User: The feature that stands out on this target, endoribonuclease L-PSP from Coriobacteriia, is an aspartate at the centre of a small acidic patch. Here are the target and the starting antibody, numbered sequentially along each chain.
Target: MKYSINAALAPEALGPYSQGTTAGRLVFAAGQVAVREDDPSRLVDGGITEQTERVIQIVSVLLAEAGCTLADVAQTTVYLADLDDLDAMNEVYGRHFVTPAPARSVVEVARLPLGALVEMDCVACR
Starting antibody, VH then VL: VH: EVQLVESGGGLVQPGGSLRLSCAASGFIVSERAMSWVRQAPGKGLEWVSVIRYDGRIYYADSVKGRFTISRHNSKNTLYLQMNSLRAEDTAVYYCARGRKSLRVWGQGTTVTVSS VL: DIVMTQSPSFLSASVGDRVTITCRASQGDEYNSVAWYQQKPGKAPKLLIYAVKILQSGVPSRFSGSGSGTEFTLTISSLQPEDFATYYCQQLSDSNRLTFGQGTKLEIK

Structure prediction before any mutation:
Amino acid sequence: MKYSINAALAPEALGPYSQGTTAGRLVFAAGQVAVREDDPSRLVDGGITEQTERVIQIVSVLLAEAGCTLADVAQTTVYLADLDDLDAMNEVYGRHFVTPAPARSVVEVARLPLGALVEMDCVACR
Amino acid sequence: EVQLVESGGGLVQPGGSLRLSCAASGFIVSERAMSWVRQAPGKGLEWVSVIRYDGRIYYADSVKGRFTISRHNSKNTLYLQMNSLRAEDTAVYYCARGRKSLRVWGQGTTVTVSS
Amino acid sequence: DIVMTQSPSFLSASVGDRVTITCRASQGDEYNSVAWYQQKPGKAPKLLIYAVKILQSGVPSRFSGSGSGTEFTLTISSLQPEDFATYYCQQLSDSNRLTFGQGTKLEIK
Repeated sequence: MKYSINAALAPEALGPYSQGTTAGRLVFAAGQVAVREDDPSRLVDGGITEQTERVIQIVSVLLAEAGCTLADVAQTTVYLADLDDLDAMNEVYGRHFVTPAPARSVVEVARLPLGALVEMDCVACR
Repeated sequence: EVQLVESGGGLVQPGGSLRLSCAASGFIVSERAMSWVRQAPGKGLEWVSVIRYDGRIYYADSVKGRFTISRHNSKNTLYLQMNSLRAEDTAVYYCARGRKSLRVWGQGTTVTVSS
Repeated sequence: DIVMTQSPSFLSASVGDRVTITCRASQGDEYNSVAWYQQKPGKAPKLLIYAVKILQSGVPSRFSGSGSGTEFTLTISSLQPEDFATYYCQQLSDSNRLTFGQGTKLEIK
């Protein structure tokens, strides 16, 4: 059975999607950009470092609603507006995703919502 | 340290050919979008061509059919083959790394097309 | 092709002044790609701002970018002697081609 995740401390889903879902042992977090806690129509101030930190924080909140931590993440997909930001994104990412790290894809995209520099989704296993 | 160093500029007659090289260090050329940008004396910047990580190539209309961008992966070097050169191709030619914006630039090499 | 038009083409200002350079595009910035470059005489261009408003690493915080749609602005909040240069805006069109503005030459009085 598929169930939706509704975390009060994560940005509301403002469209035809859930913040995340569970299906058996699998937990799926919807792709997140670095929106402000006080105004989800705007990004946090700063560049790739600040945005990556905020994206991971939001994903952590979503996972916690399903009883998971970042250590339970099996797979991530990272979407970058510019692949030249990869190394700076990796510096933040590596502080949060410890060994054994998730499987990962990183792709460069034409653009992201709100003009974001980074978006991330993930699959965790509970 | 990331560096780009152009070479191969010089004086050439109209209708002639010239090949520019851009040696890269500190990153792998085939993994990034790489461009040539030129600047005529006293003028602004003009984008010339890009080769993307997946090998797709695009040219400015002003050089299409005459110029060929390429790379040599084992040499970590970008090239610009310029054929059928015209006086208006006279410029400093820069290689640069990036797709949406150009973050790393070489020092440039000068091409003069004159009889 | 996209045309990027900068104004002014030439600007003279004093140290400490707030300076604003405007770039207008013939088409909107579909890819959030507007960038600003500084070029000093005899040197290669240097990236200052990318993605409209994001400050490139190592660039002083007195530089900022803004804009949306077809109008974009580079601002220097307090002009310094080393800011004498020519400034270019740039946009990505059709996801593959770059277009530069004609440049703005900034001289310090």
What does the antibody do around that aspartate?

Reply: It surrounds it with positive charge. The aspartate is D84, on a helix, with D82 and D85 close by. In the starting model, heavy R32 and R97 form salt bridges with D84, while heavy R103 lies against D84 and pairs with D82 and D85. Heavy R99 reaches a strand, where it pairs with E108 and hydrogen-bonds to the backbone of V109. The side chain of heavy K100 hydrogen-bonds to the backbone of A81 and A110. The light chain covers the neighbouring loops: Y31 rests on A110, N32 hydrogen-bonds to the backbone of G115, I54 sits against L117, and the backbone of E30 bonds to R111. Light Y50 hydrogen-bonds to D85.

Structures and outcomes here all come from computation, not measurement, so real binding may differ. The starting antibody is the first reference.

User: Take K100F in heavy CDR-H3. Is predicted binding better after this change, or not?

Reply: Not better; it is predicted to be far worse. K100 uses its side chain to hydrogen-bond to the target backbone at A81 and A110. Phenylalanine has no polar side-chain group to replace those bonds, which probably hurts, and the model can't place F100 with confidence. The reference keeps K100.

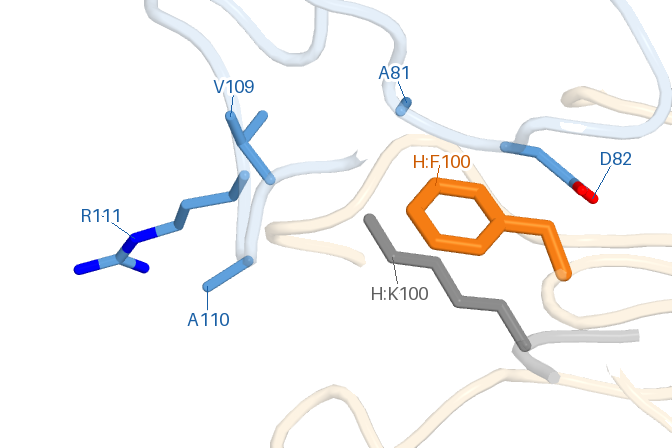
Heavy K100F, with target residues A81, D82, V109, A110 and R111. Only one of the repeated predictions is pictured each time, with dashes for its possible hydrogen bonds; the text follows the consensus of the predictions, so the two can differ.

User: Next, R99K, also in heavy CDR-H3. Could it give the binder a tighter predicted hold on the target?

Reply: No, a much looser hold is predicted. R99 pairs with E108, lies against it, and bonds to the backbone of V109. Lysine keeps the positive charge, but the model finds no reliable placement for it. Charge alone seems not to be enough here; arginine's larger, flatter head group, with more hydrogen-bonding capacity, may be what matters. R99 stays.

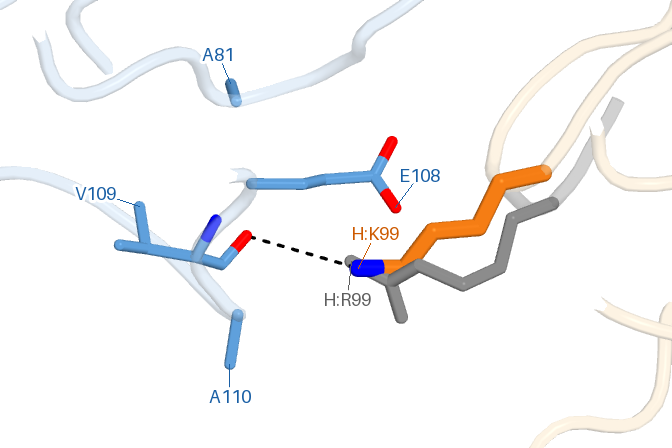
Heavy R99K, with target residues A81, E108, V109 and A110.

User: Now I54M in light CDR-L2. Classify its predicted effect on interface affinity: enhancing, neutral, or detrimental?

Reply: Detrimental, and strongly so in the prediction. I54 sits against L117, a greasy residue in a target loop. Methionine is greasy too, so lost hydrophobicity is a poor explanation. Its longer, more flexible side chain may suit the spot less well, and its modelled position is uncertain. The reference is unchanged.

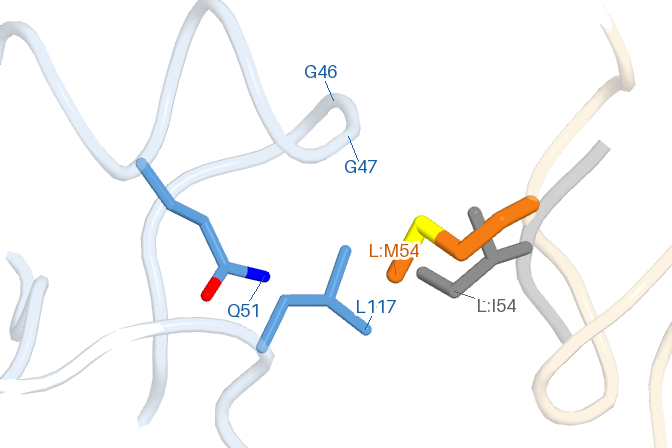
Light I54M, with target residues G46, G47, Q51 and L117.

User: Two changes together in light CDR-L3: S93D and S95N. Up, down, or flat: predicted binding after the pair?

Reply: Flat, as predicted. Neither serine has a lasting contact with the target, and neither replacement gains one, which fits the small effect. Because the changes came together, opposing effects could be hidden. The reference keeps both serines.

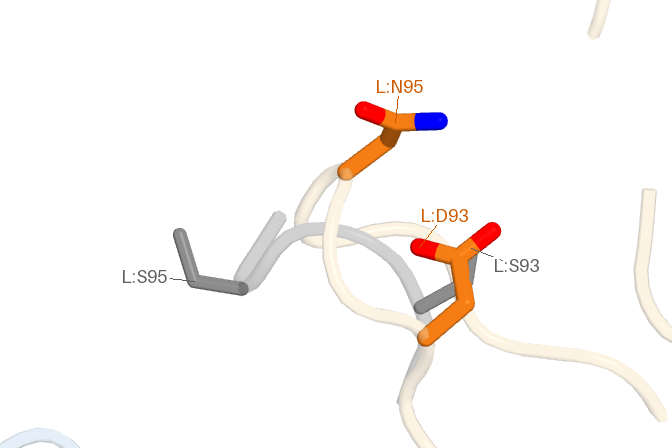
Light S93D and S95N, with no target residue close enough to draw.

User: Consider G98A in heavy CDR-H3. Is predicted binding better with it, or not?

Reply: Not better; it is predicted to be about the same. Residue 98 only grazes D84 before and after. Around it, K100 gains a bond to the V109 backbone and S101 gains one to D82, while R99 loses its bond to V109 and its packing against E108. Those gains and losses may roughly cancel. G98 stays in the reference.

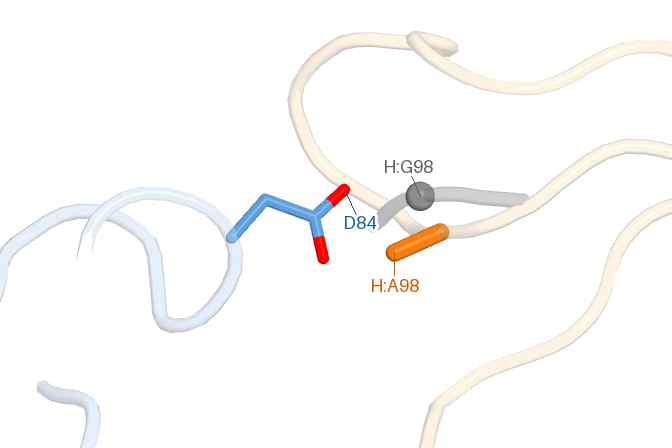
Heavy G98A, with target residue D84.

User: What about S33T in light CDR-L1? Could it tighten the predicted hold?

Reply: No, the predicted hold is looser. Neither S33 nor T33 has a lasting contact with the target, but the neighbouring N32 loses its bond to the G115 backbone. Threonine's extra bulk may disturb the loop that positions N32. S33 remains.

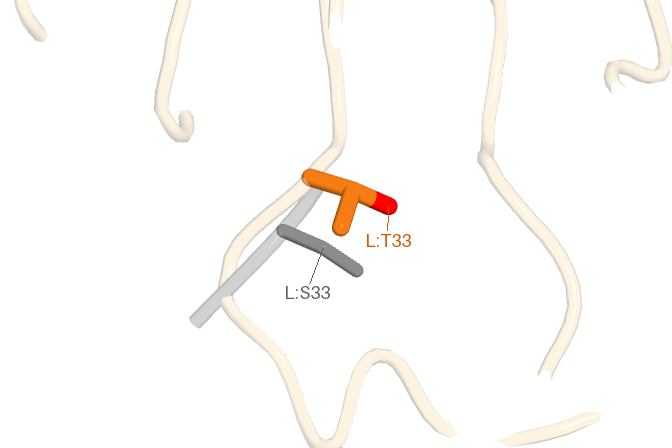
Light S33T, with no target residue close enough to draw.

User: Back to heavy CDR-H3, with R97K. Enhancing, neutral, or detrimental to predicted affinity?

Reply: Enhancing, by prediction. K97 keeps the salt bridge with D84, so the key charge pairing survives with a slimmer side chain. Nearby, K100 gains the V109 backbone bond, S101 gains D82, and the backbone of light D29 gains R111, while R99 gives up V109 and its packing on E108. Most of these shifts also appeared with G98A, which was flat, so they don't fully explain the gain. R97K is carried forward, and the reference now has K97.

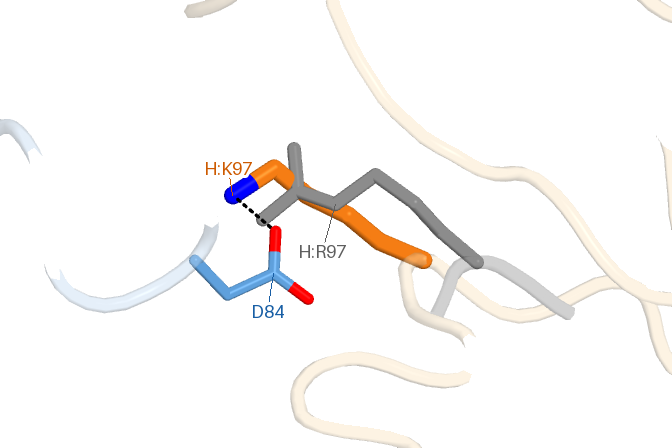
Heavy R97K, with target residue D84.

User: With K97 in place, try light S33T again. Up, down, or flat in predicted binding?

Reply: Down, according to the prediction. T33 still has no lasting contact of its own. This time the losses are K100 to V109, S101 to D82 and D29 to R111, while the backbone of R99 gains a bond to D84. The added bulk may again be acting indirectly, through the loop. The reference keeps S33.

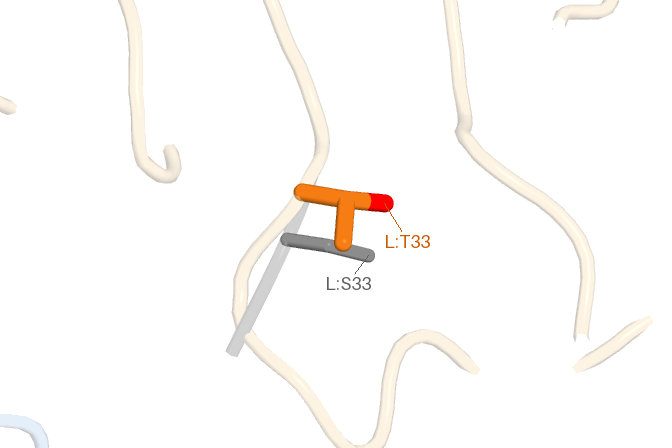
Light S33T against the K97 reference, with no target residue close enough to draw.

User: Y50S is next, in the light-chain framework beside CDR-L2. Is predicted binding better, or not?

Reply: Not better; it is predicted to be far worse. Y50 both hydrogen-bonds to D85 and lies against it, and S50 has no lasting contact. Serine is polar but probably too small to do the same work. R99 regains its packing on E108 and R103 gains a salt bridge with D84, yet the overall prediction still falls. Y50 stays.

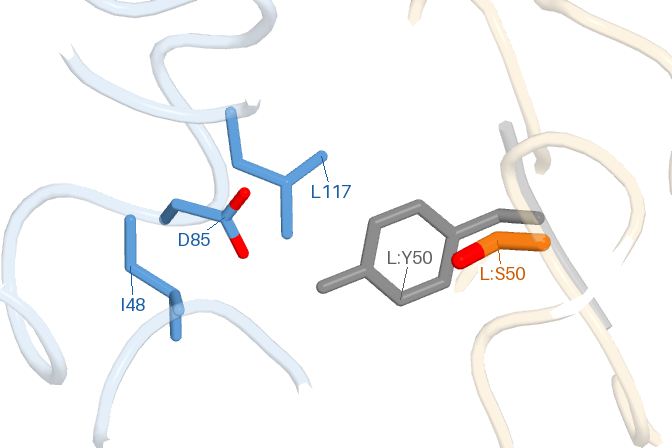
Light Y50S, with target residues I48, D85 and L117.

User: Now V29F in heavy CDR-H1. Could that give a tighter predicted hold?

Reply: No, the predicted hold stays similar. Neither valine nor the larger, aromatic phenylalanine has a lasting contact with the target, so a small effect is unsurprising. The reference keeps V29.

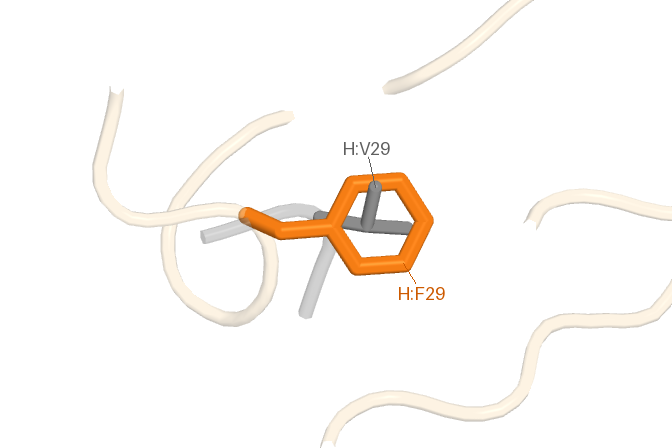
Heavy V29F, with no target residue close enough to draw.

User: Y31M in light CDR-L1: enhancing, neutral, or detrimental to predicted affinity?

Reply: Detrimental, with a large predicted loss. Y31 rests on A110. Methionine can also make greasy contact, but it lacks the broad aromatic ring, which may be what this spot rewards. The model has no dependable position for M31. Y31 stays.

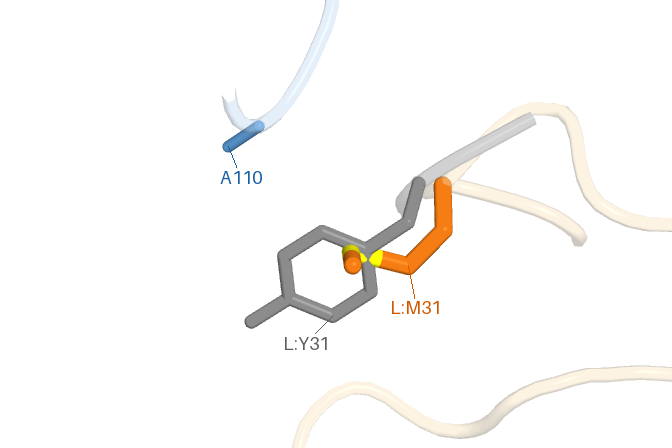
Light Y31M, with target residue A110.

User: Another light-chain pair: Q56H in CDR-L2 with S95N in CDR-L3. Up, down, or flat?

Reply: Up, in the prediction. N95 now just grazes A110, whereas S95 had no lasting contact. Residue 56 has none either way. The slight new touch hardly accounts for the gain, and the pair can't show which change matters. S95N was also in the flat pair with S93D. Both Q56H and S95N join the reference.

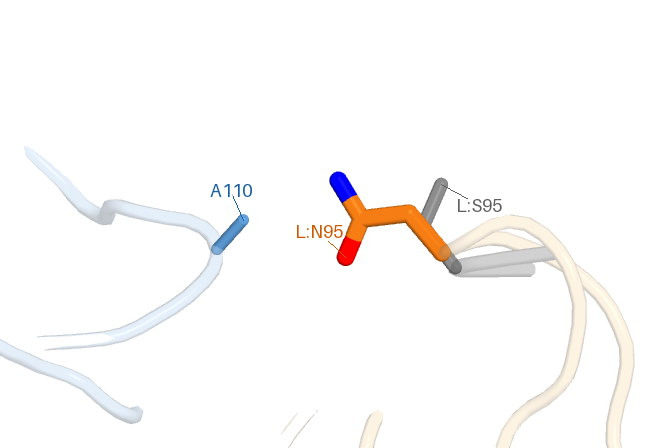
Light S95N, with target residue A110.

User: Two heavy CDR-H3 changes together: K97R, which restores the original residue, and K100R. Is predicted binding better, or not?

Reply: Not better; the prediction is far worse. R97 still pairs with D84, and R100 keeps the backbone bonds to A81, V109 and A110. R32 even gains a salt bridge with D84, and R99 a bond to V109. But S101 loses D82, and light Y50 loses its contacts with D85. The larger arginines may be crowding the site, though the pair doesn't show which one costs more. Both lysines stay.

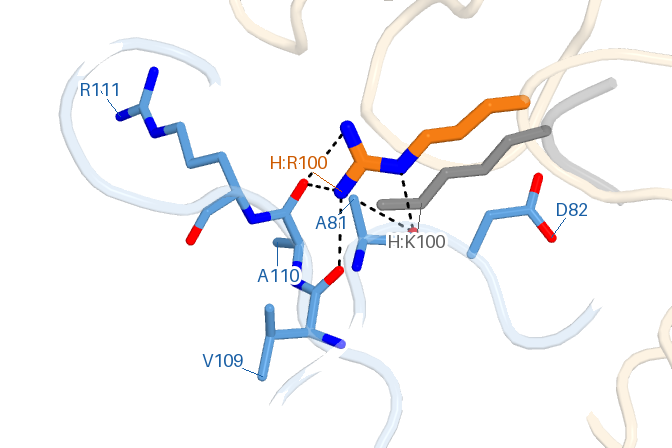
Heavy K100R, with target residues A81, D82, V109, A110 and R111.

User: Light S33T once more, on the current reference. A tighter predicted hold?

Reply: No, a far looser one is predicted. T33 again has no direct contact, while N32 loses G115, K100 loses V109 and S101 loses D82. The backbone of R99 gains D84, but that doesn't make up for it. S33 stays.

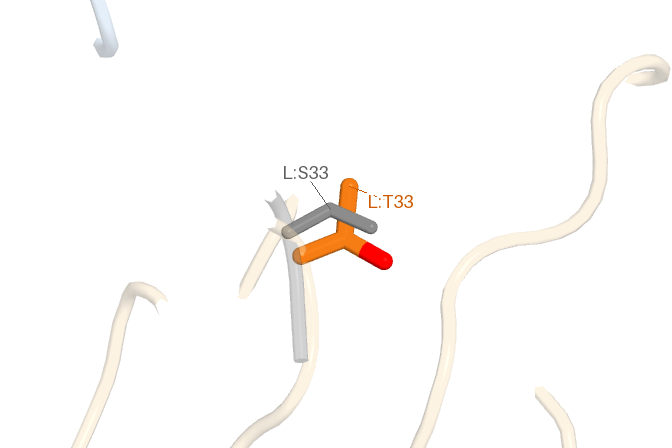
Light S33T against the current reference, with no target residue close enough to draw.

User: And A33G in heavy CDR-H1: enhancing, neutral, or detrimental to predicted affinity?

Reply: Enhancing, as predicted. Neither alanine nor glycine at this position has a lasting contact with the target, and no contact change explains the gain. Glycine is smaller and more flexible, so the loop may settle differently, but that is a guess. A33G is carried forward.

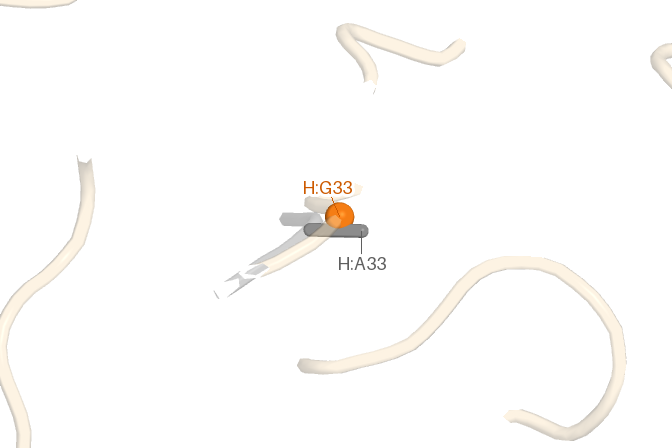
Heavy A33G, with no target residue close enough to draw.

User: Which design is the overall best, and what does this target want from a binder?

Reply: The best is the reference with heavy A33G and R97K and light Q56H and S95N, predicted to bind far better than the start.
Best design, VH then VL: VH: EVQLVESGGGLVQPGGSLRLSCAASGFIVSERGMSWVRQAPGKGLEWVSVIRYDGRIYYADSVKGRFTISRHNSKNTLYLQMNSLRAEDTAVYYCAKGRKSLRVWGQGTTVTVSS VL: DIVMTQSPSFLSASVGDRVTITCRASQGDEYNSVAWYQQKPGKAPKLLIYAVKILHSGVPSRFSGSGSGTEFTLTISSLQPEDFATYYCQQLSDNNRLTFGQGTKLEIK

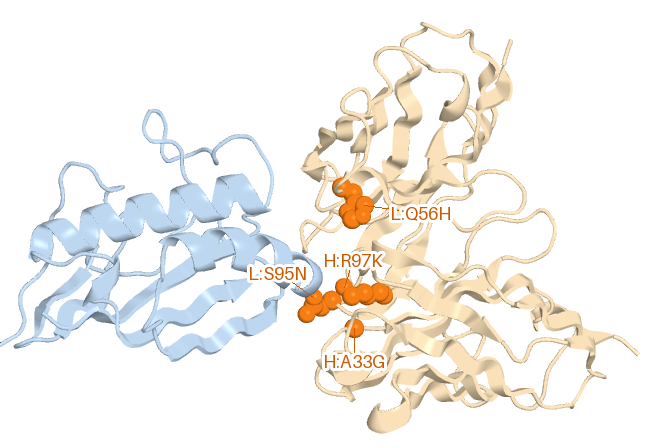
The whole complex, target pale blue and binder pale orange, with the changed side chains as orange spheres.

Reply: The predictions favor positive charge over the acidic patch, with the right side chain at each position. At heavy 97, lysine does better than arginine in the one direct comparison. At heavy 99 the preference reverses: arginine is needed to hold E108, and lysine fails. Heavy 100 wants a side chain that can bond to the target backbone, so phenylalanine is a poor choice; arginine there was tried only alongside K97R, so its own effect is unclear. Heavy R32 and R103 also hold the acidic patch in the final model, but no replacement was tried at either.

On the light chain, the predictions favor tyrosine at 31 against A110, tyrosine at 50 against D85, and isoleucine at 54 against L117. Methionine at 31 or 54, or serine at 50, is best avoided. Light 33 should stay serine: threonine lowers the prediction against every reference tried, despite never touching the target. Glycine at heavy 33 helps for reasons the contacts don't show. The benefit of H56 and N95 belongs to the pair, not to either one.